The target is GntX, a DNA utilization protein from Urinicoccus. Its site combines helical surface bearing aliphatic side chains with loops that offer backbone groups and several aspartates. The binder is a 116-residue nanobody.

Target sequence: MNFLEIFQDHTCYLCREKEGAIPYLCPQCWDRLDFQPGHRQKNGRAIYTGFSYTGSLRKILTDYKFESKTYLAKTLAHLFIQVLGSMDLSQDLDGFVVVPSARQTLKKRGFDPMDLIGMEIHRLSGLSYYRGKLEKIKNTPLQLGLSAKEREVNLVQAFRAKDLEGKNILLLDDILTTGSTLYQASLALEEAGVNQVYPVSLSA

Starting nanobody: EVQLQASGGGLVQAGGSLRLSCAASRSIDDMLIMGWYRQAPGKQRELVASILGGSIRYYPDSVKGRFAISRDNAENTVYLQMNSLKPEDTAVYYCNTEDVRGQDFWGQGTQVTVSS

Numbering is sequential along each chain and follows no antibody scheme. Every structure and binding outcome here comes from computation rather than experiment. Each trial mutates the incumbent, the best design so far, and is compared with it.

The first trial is L32Y/S55R/R101I/G102H, spanning all three CDRs. Binder L32 rests on target I81 and Q82, S55 hydrogen-bonds to the backbone of target M87 and L89, R101 lies against target P27, and G102 grazes target H78. Predicted binding is reduced. No reliable pose emerges, and the loss cannot be assigned to any one mutation.

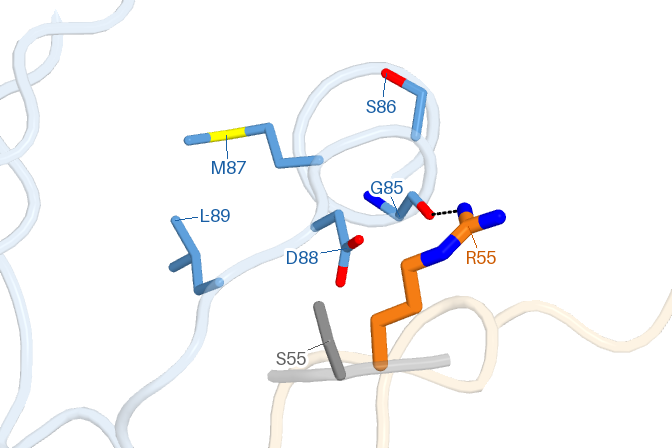
S55R, with the old side chain in gray, the new in orange, and target G85 through L89 in blue. Only one of the repeated predictions is pictured each time, with dashes for its possible hydrogen bonds; the text follows the consensus of the predictions, so the two can differ.

Trial 2 makes G53R/Y58H/Y59F/G102D. In CDR2, Y58 lies on target G126 and L127, and Y59 on target D92; the glycines skim target G85 and H78, respectively. The variant underperforms in silico. Its placement is uncertain, leaving the cause unresolved.

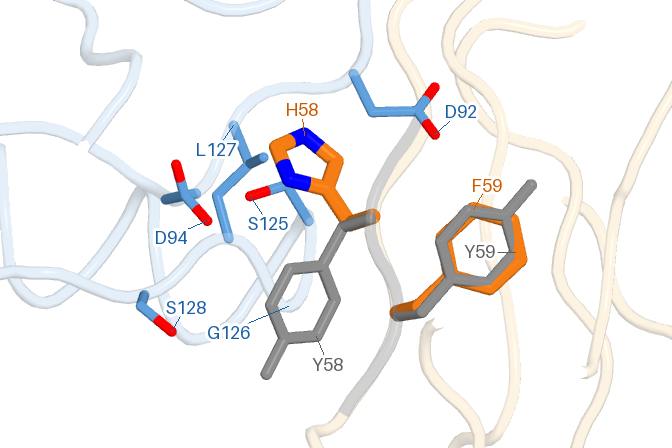
Y58H/Y59F overlaid on the incumbent's pose, near target D92, D94 and S125 through S128.

Trial 3, G53H, changes only the CDR2 glycine beside target G85. Predicted affinity decreases, and the model settles on no clear pose. Both replacements of this glycine accompany losses, so the loop may need its small size or backbone freedom.

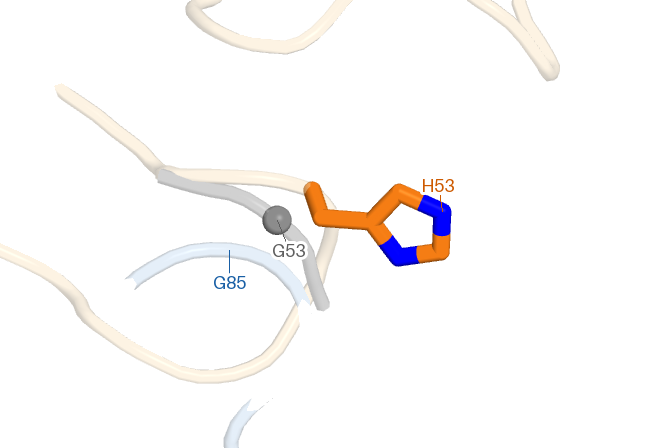
G53H beside target G85.

In trial 4, I56F replaces a CDR2 side chain nestled among target L84, L89 and L93. Predicted binding is reduced. The new contacts cannot be trusted, but a rigid ring may fit these leucines less well than an aliphatic chain.

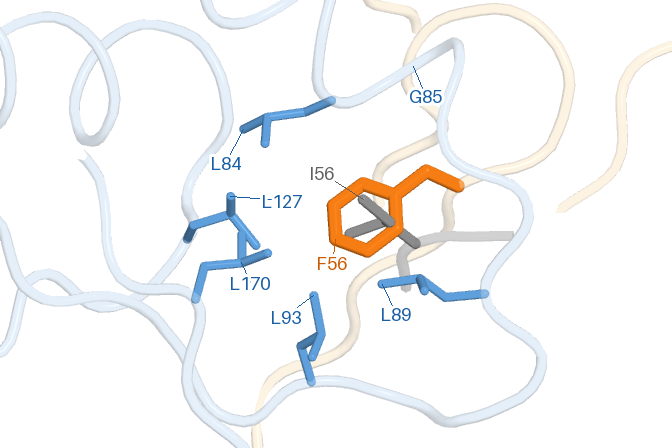
I56F among target L84, L89, L93 and L127.

Trial 5 brings I33F to CDR1, where the isoleucine meets target I81 and L124. This variant underperforms in silico and has no dependable pose. Crowding against the helices is a possible explanation.

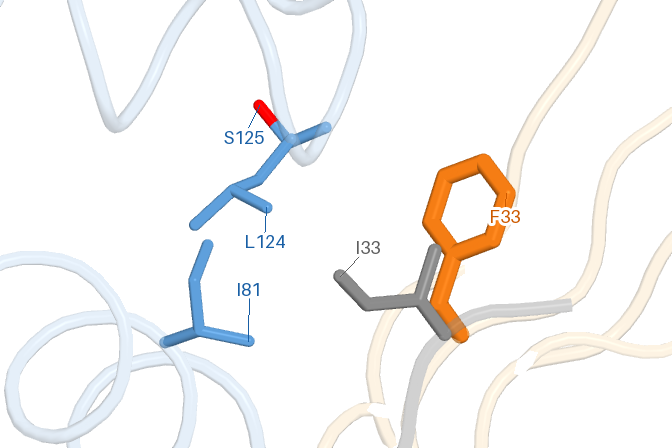
I33F with target I81, L124 and S125.

Trial 6 combines L32Q/S55R/Y59K/R101V. The original residues contact, in order, target I81 and Q82, the M87–L89 stretch, D92 and P27. Predicted affinity decreases, with no secure placement. S55R recurs from the first trial, but neither trial isolates its effect.

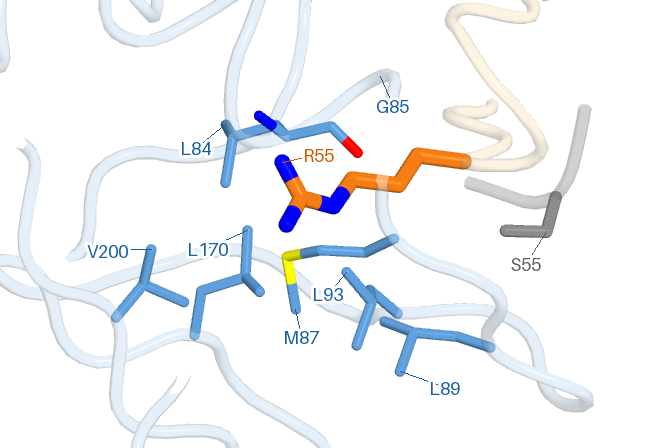
S55R overlaid on the incumbent's pose, near target L84, M87, L89 and L93.

Y58N, in trial 7, exchanges the CDR2 ring covering target G126 and L127 for a small amide. The result is reduced predicted binding. The pose is unresolved, though asparagine plausibly offers too little surface to cover this loop.

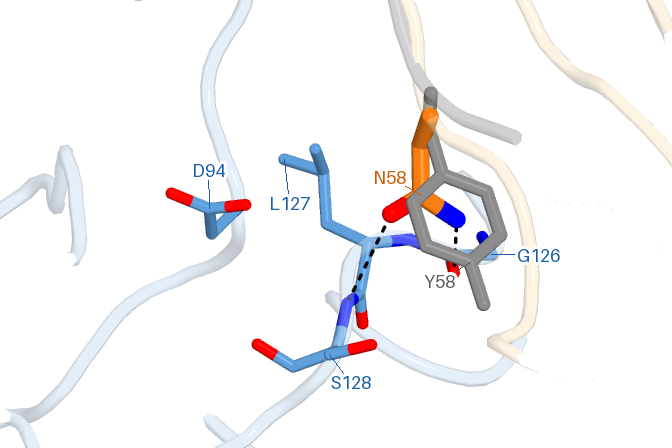
Y58N with target D94, G126, L127 and S128.

Trial 8 applies S50R to a CDR2 serine that hydrogen-bonds to the backbone of target S125. The mutant underperforms in silico and cannot be placed with confidence. Arginine may be too long for a position so near the target's main chain.

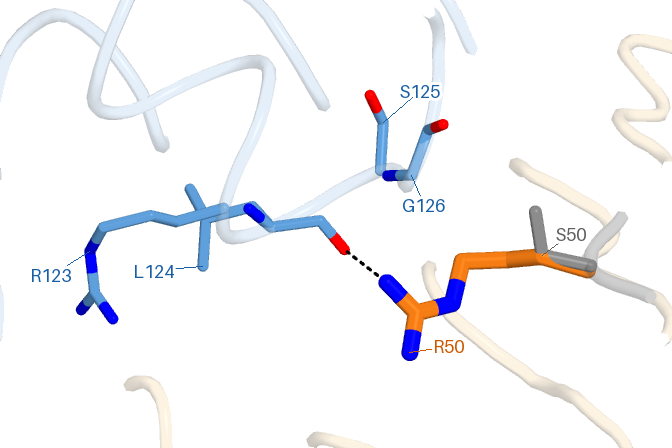
S50R beside target R123 through G126.

Trial 9, I56P, returns to the residue facing target L84, L89 and L93. Predicted affinity decreases. No convincing complex results; proline could both shorten the hydrophobic reach and distort the CDR2 backbone.

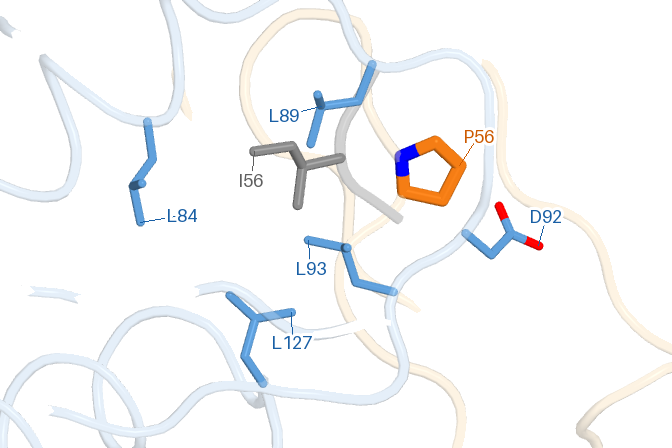
I56P overlaid on the incumbent's pose, near target L84, L89 and L93.

Trial 10 introduces I33V/R57Y/E98M/R101G. Binder I33 contacts target I81 and L124, and R101 target P27, while R57 only brushes target D92 and L93, and E98 target H78 and L124. Predicted binding is essentially unchanged, and the starting design remains the incumbent. Binder M98 now rests on target L124, and binder L52 gains target L127, but V33, Y57 and G101 make only glancing contacts. Gains and losses in packing may cancel.

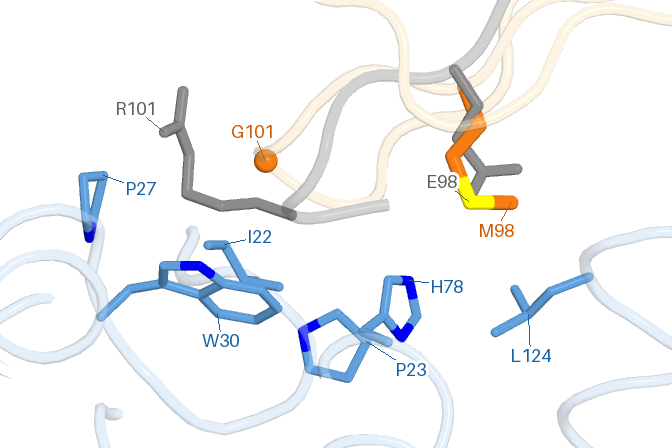
R101G/E98M with target I22, P23, P27, W30, H78 and L124.

In trial 11, S55T/I56P/D99T/R101F alters CDR2 contacts with target M87–L89, L84 and L93, and the CDR3 contact with target P27; binder D99 has no steady partner. The combination underperforms in silico, without a reliable pose. I56P, unfavorable alone, could be enough to explain this.

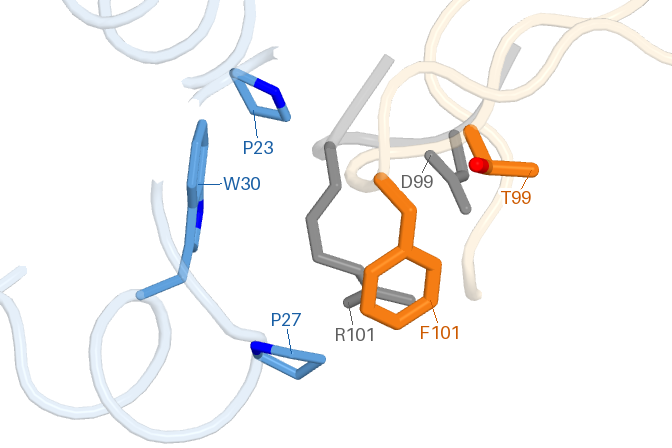
R101F/D99T overlaid on the incumbent's pose, near target P23, P27 and W30.

Trial 12 is R57H, at a CDR2 position in light contact with target D92 and L93. Predicted binding is reduced and the placement is uncertain. Losing positive charge near an aspartate might matter, but tyrosine was tolerated here among the mutations of trial 10, so the cause remains unclear.

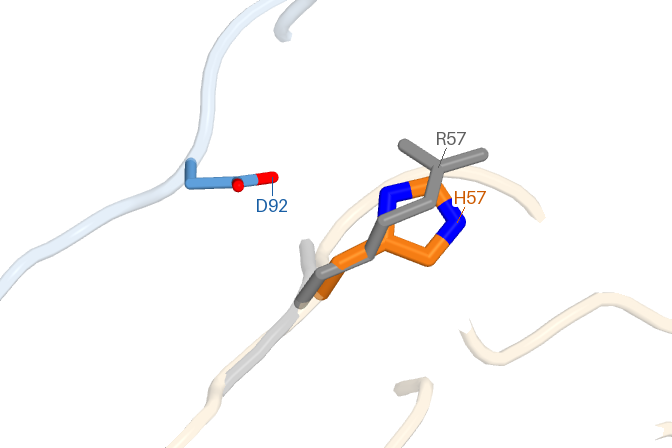
R57H beside target D92.

Trial 13, E98R, reverses the charge of a CDR3 residue that skims target H78 and L124. Predicted affinity increases greatly, and the variant becomes the incumbent. R98 lies against target L124 and hydrogen-bonds to its backbone. Carbonyls near a helix end are often free to accept a bond, which arginine can donate and glutamate cannot. Methionine also packed here in trial 10, without net gain, hinting that the polar interaction matters.

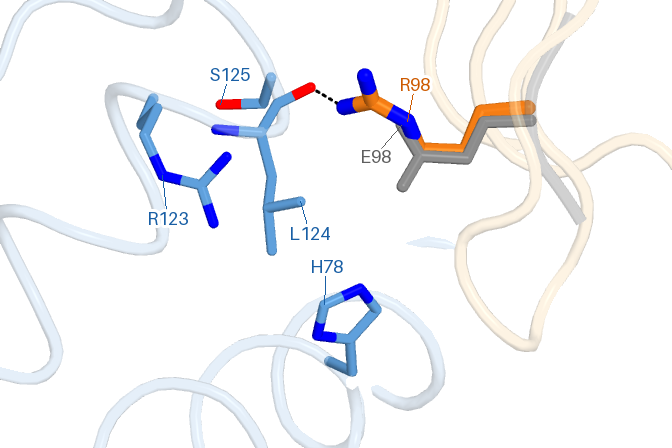
E98R with target H78, R123, L124 and S125.

Trial 14 adds S55D to the E98R design, in which the serine bonds to the backbone of target M87 and L89 and touches D88. It outperforms the incumbent in silico and is carried forward. D55 contacts and hydrogen-bonds to target S90, and the backbones of binder D55 and R57 both pair with that of target Q91. Binder L52 and I56 lose their packing on target I81 and L84, respectively. CDR2 appears to shift along the target loop, with main-chain pairing probably outweighing the lost packing.

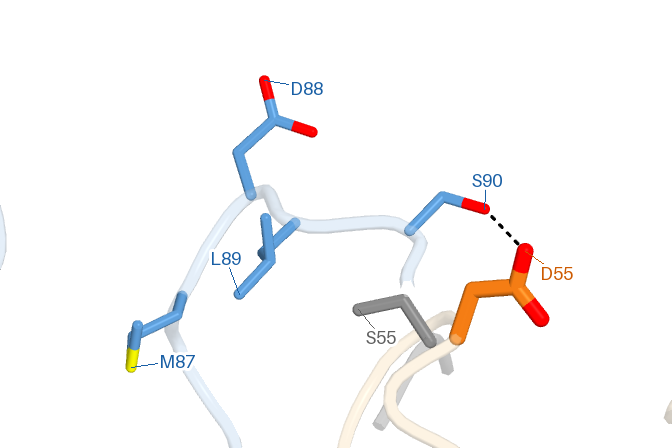
S55D beside target M87, D88, L89 and S90.

Trial 15 makes I33H/S50T/Y59F/R101I. In the incumbent, I33 sits against target I81 and S125; the others lightly touch target S125, D92 and the patch around I22 and P27, respectively. Predicted binding is sharply reduced. H33 retains only faint contacts, and binder D55 loses its bonds to target S90 and Q91. Those losses may outweigh new packing by F59, I101 and I56 on target D92, I22 and L84, and a backbone bond between binder G54 and target G85. No single mutation can be blamed.

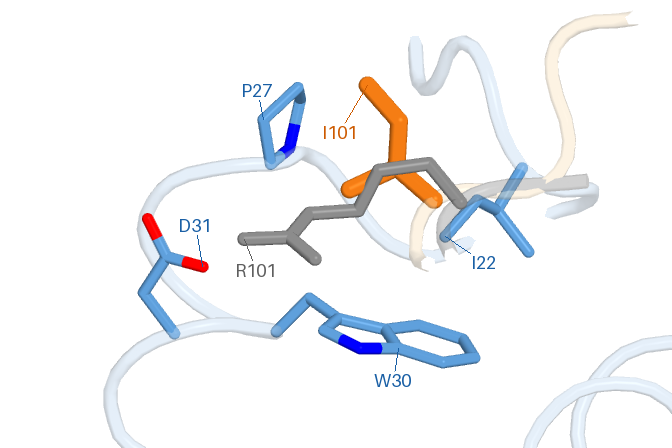
R101I with target I22, P27, W30 and D31.

In trial 16, Y58I replaces a tyrosine that now spans target D94 and G126–S128 and hydrogen-bonds to S128. The mutant underperforms in silico. I58 reaches target L93 and L127 but gives up the other contacts. Together with Y58N, this suggests a preference for a large ring able to hydrogen-bond.

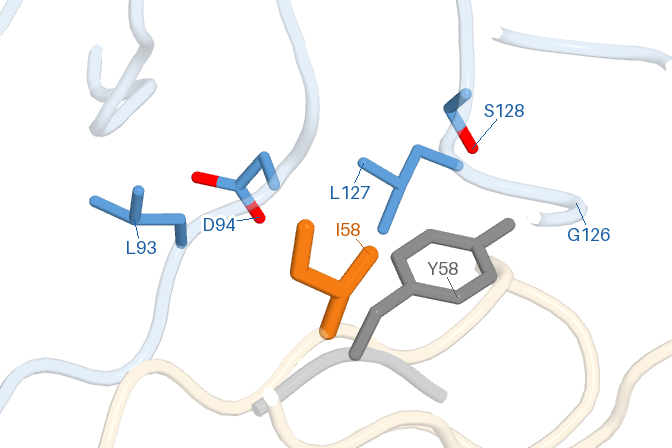
Y58I with target L93, D94 and G126 through S128.

Trial 17, S50Y, enlarges a serine that only grazes target S125 in the incumbent. Predicted affinity decreases. Y50 presses on S125 and bonds to its backbone, but binder L47 loses its packing on target G126, as does R98 on target L124. As with arginine here, bulk may prop the surfaces apart.

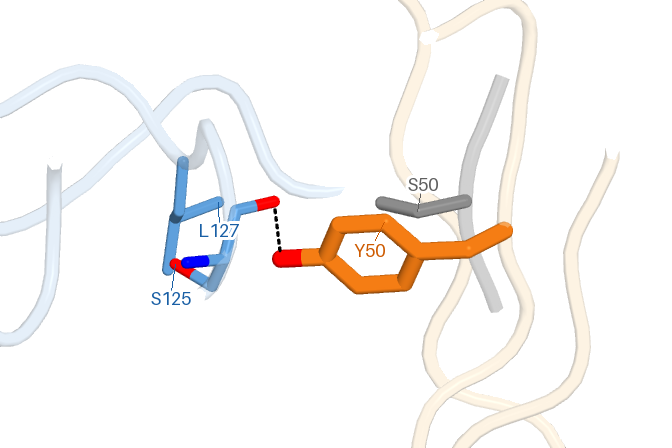
S50Y beside target S125 and L127.

Trial 18 combines I33V/G54R/I56L/Y58W. Beforehand, I33 meets target I81 and S125, G54 skims target G85, I56 contacts target M87, L89 and L93, and Y58 covers target D94 and G126–S128. Predicted binding is greatly improved, making this the incumbent. R54 forms a salt bridge with target D88. W58 keeps a hydrogen bond to target S128 and adds one to the D94 backbone. L56 holds target L89 and L93, and V33 retains target S125. Binder L52 also regains target I81, and R57 bonds to target S90. Charge pairing and the broader ring are plausible contributors, though no mutation is tested alone.

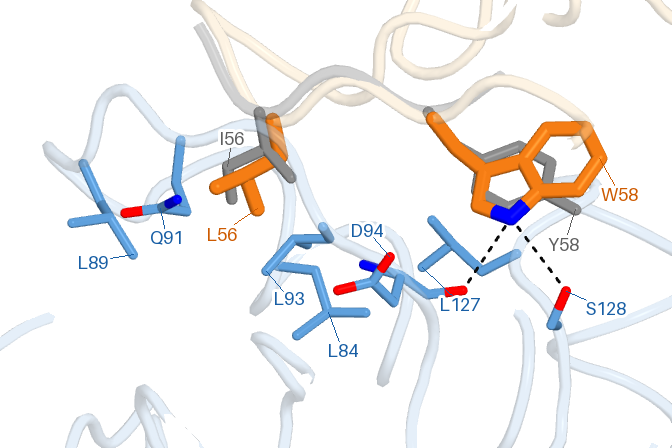
Y58W/I56L with target L89, L93, D94, L127 and S128.

The best design overall is that of trial 18, carrying I33V/G54R/S55D/I56L/Y58W/E98R. It far outperforms the starting nanobody in silico, and its interface is modelled with confidence.

Final nanobody: EVQLQASGGGLVQAGGSLRLSCAASRSIDDMLVMGWYRQAPGKQRELVASILGRDLRWYPDSVKGRFAISRDNAENTVYLQMNSLKPEDTAVYYCNTRDVRGQDFWGQGTQVTVSS

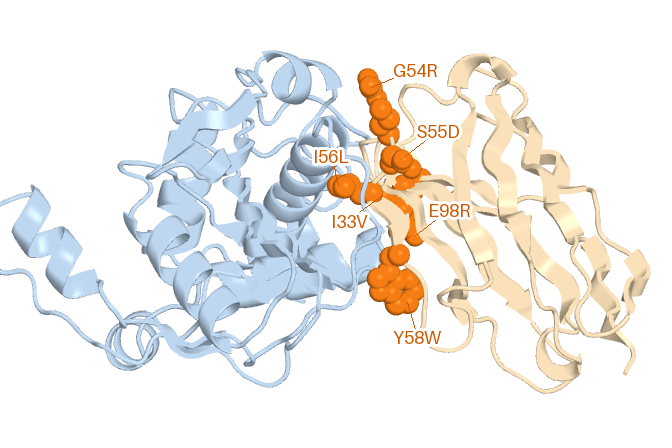
The final complex, with the target pale blue, the binder pale orange and the mutated side chains as orange spheres.

The predictions favor a binder whose CDR2 runs along the target's D88–D94 loop. Binder D55 bonds to target S90, the backbone at 55 and 57 pairs with the target's, and R54, R57 and framework K64 form salt bridges with target D88, D92 and D94. Aliphatic side chains at binder 32, 52 and 56 cover target I81, L84, L89 and L93, while a large hydrogen-bonding aromatic suits 58. Arginine at 98, reaching the target L124 backbone, has the strongest support from a single mutation, followed by aspartate at 55.

The predictions disfavor bulky residues at binder 50, rings at 33, phenylalanine or proline at 56, histidine at 57, smaller side chains at 58, and replacement of G53 with a large residue. They favor added contacts that leave the backbone pairing of CDR2 and the packing of R98 intact.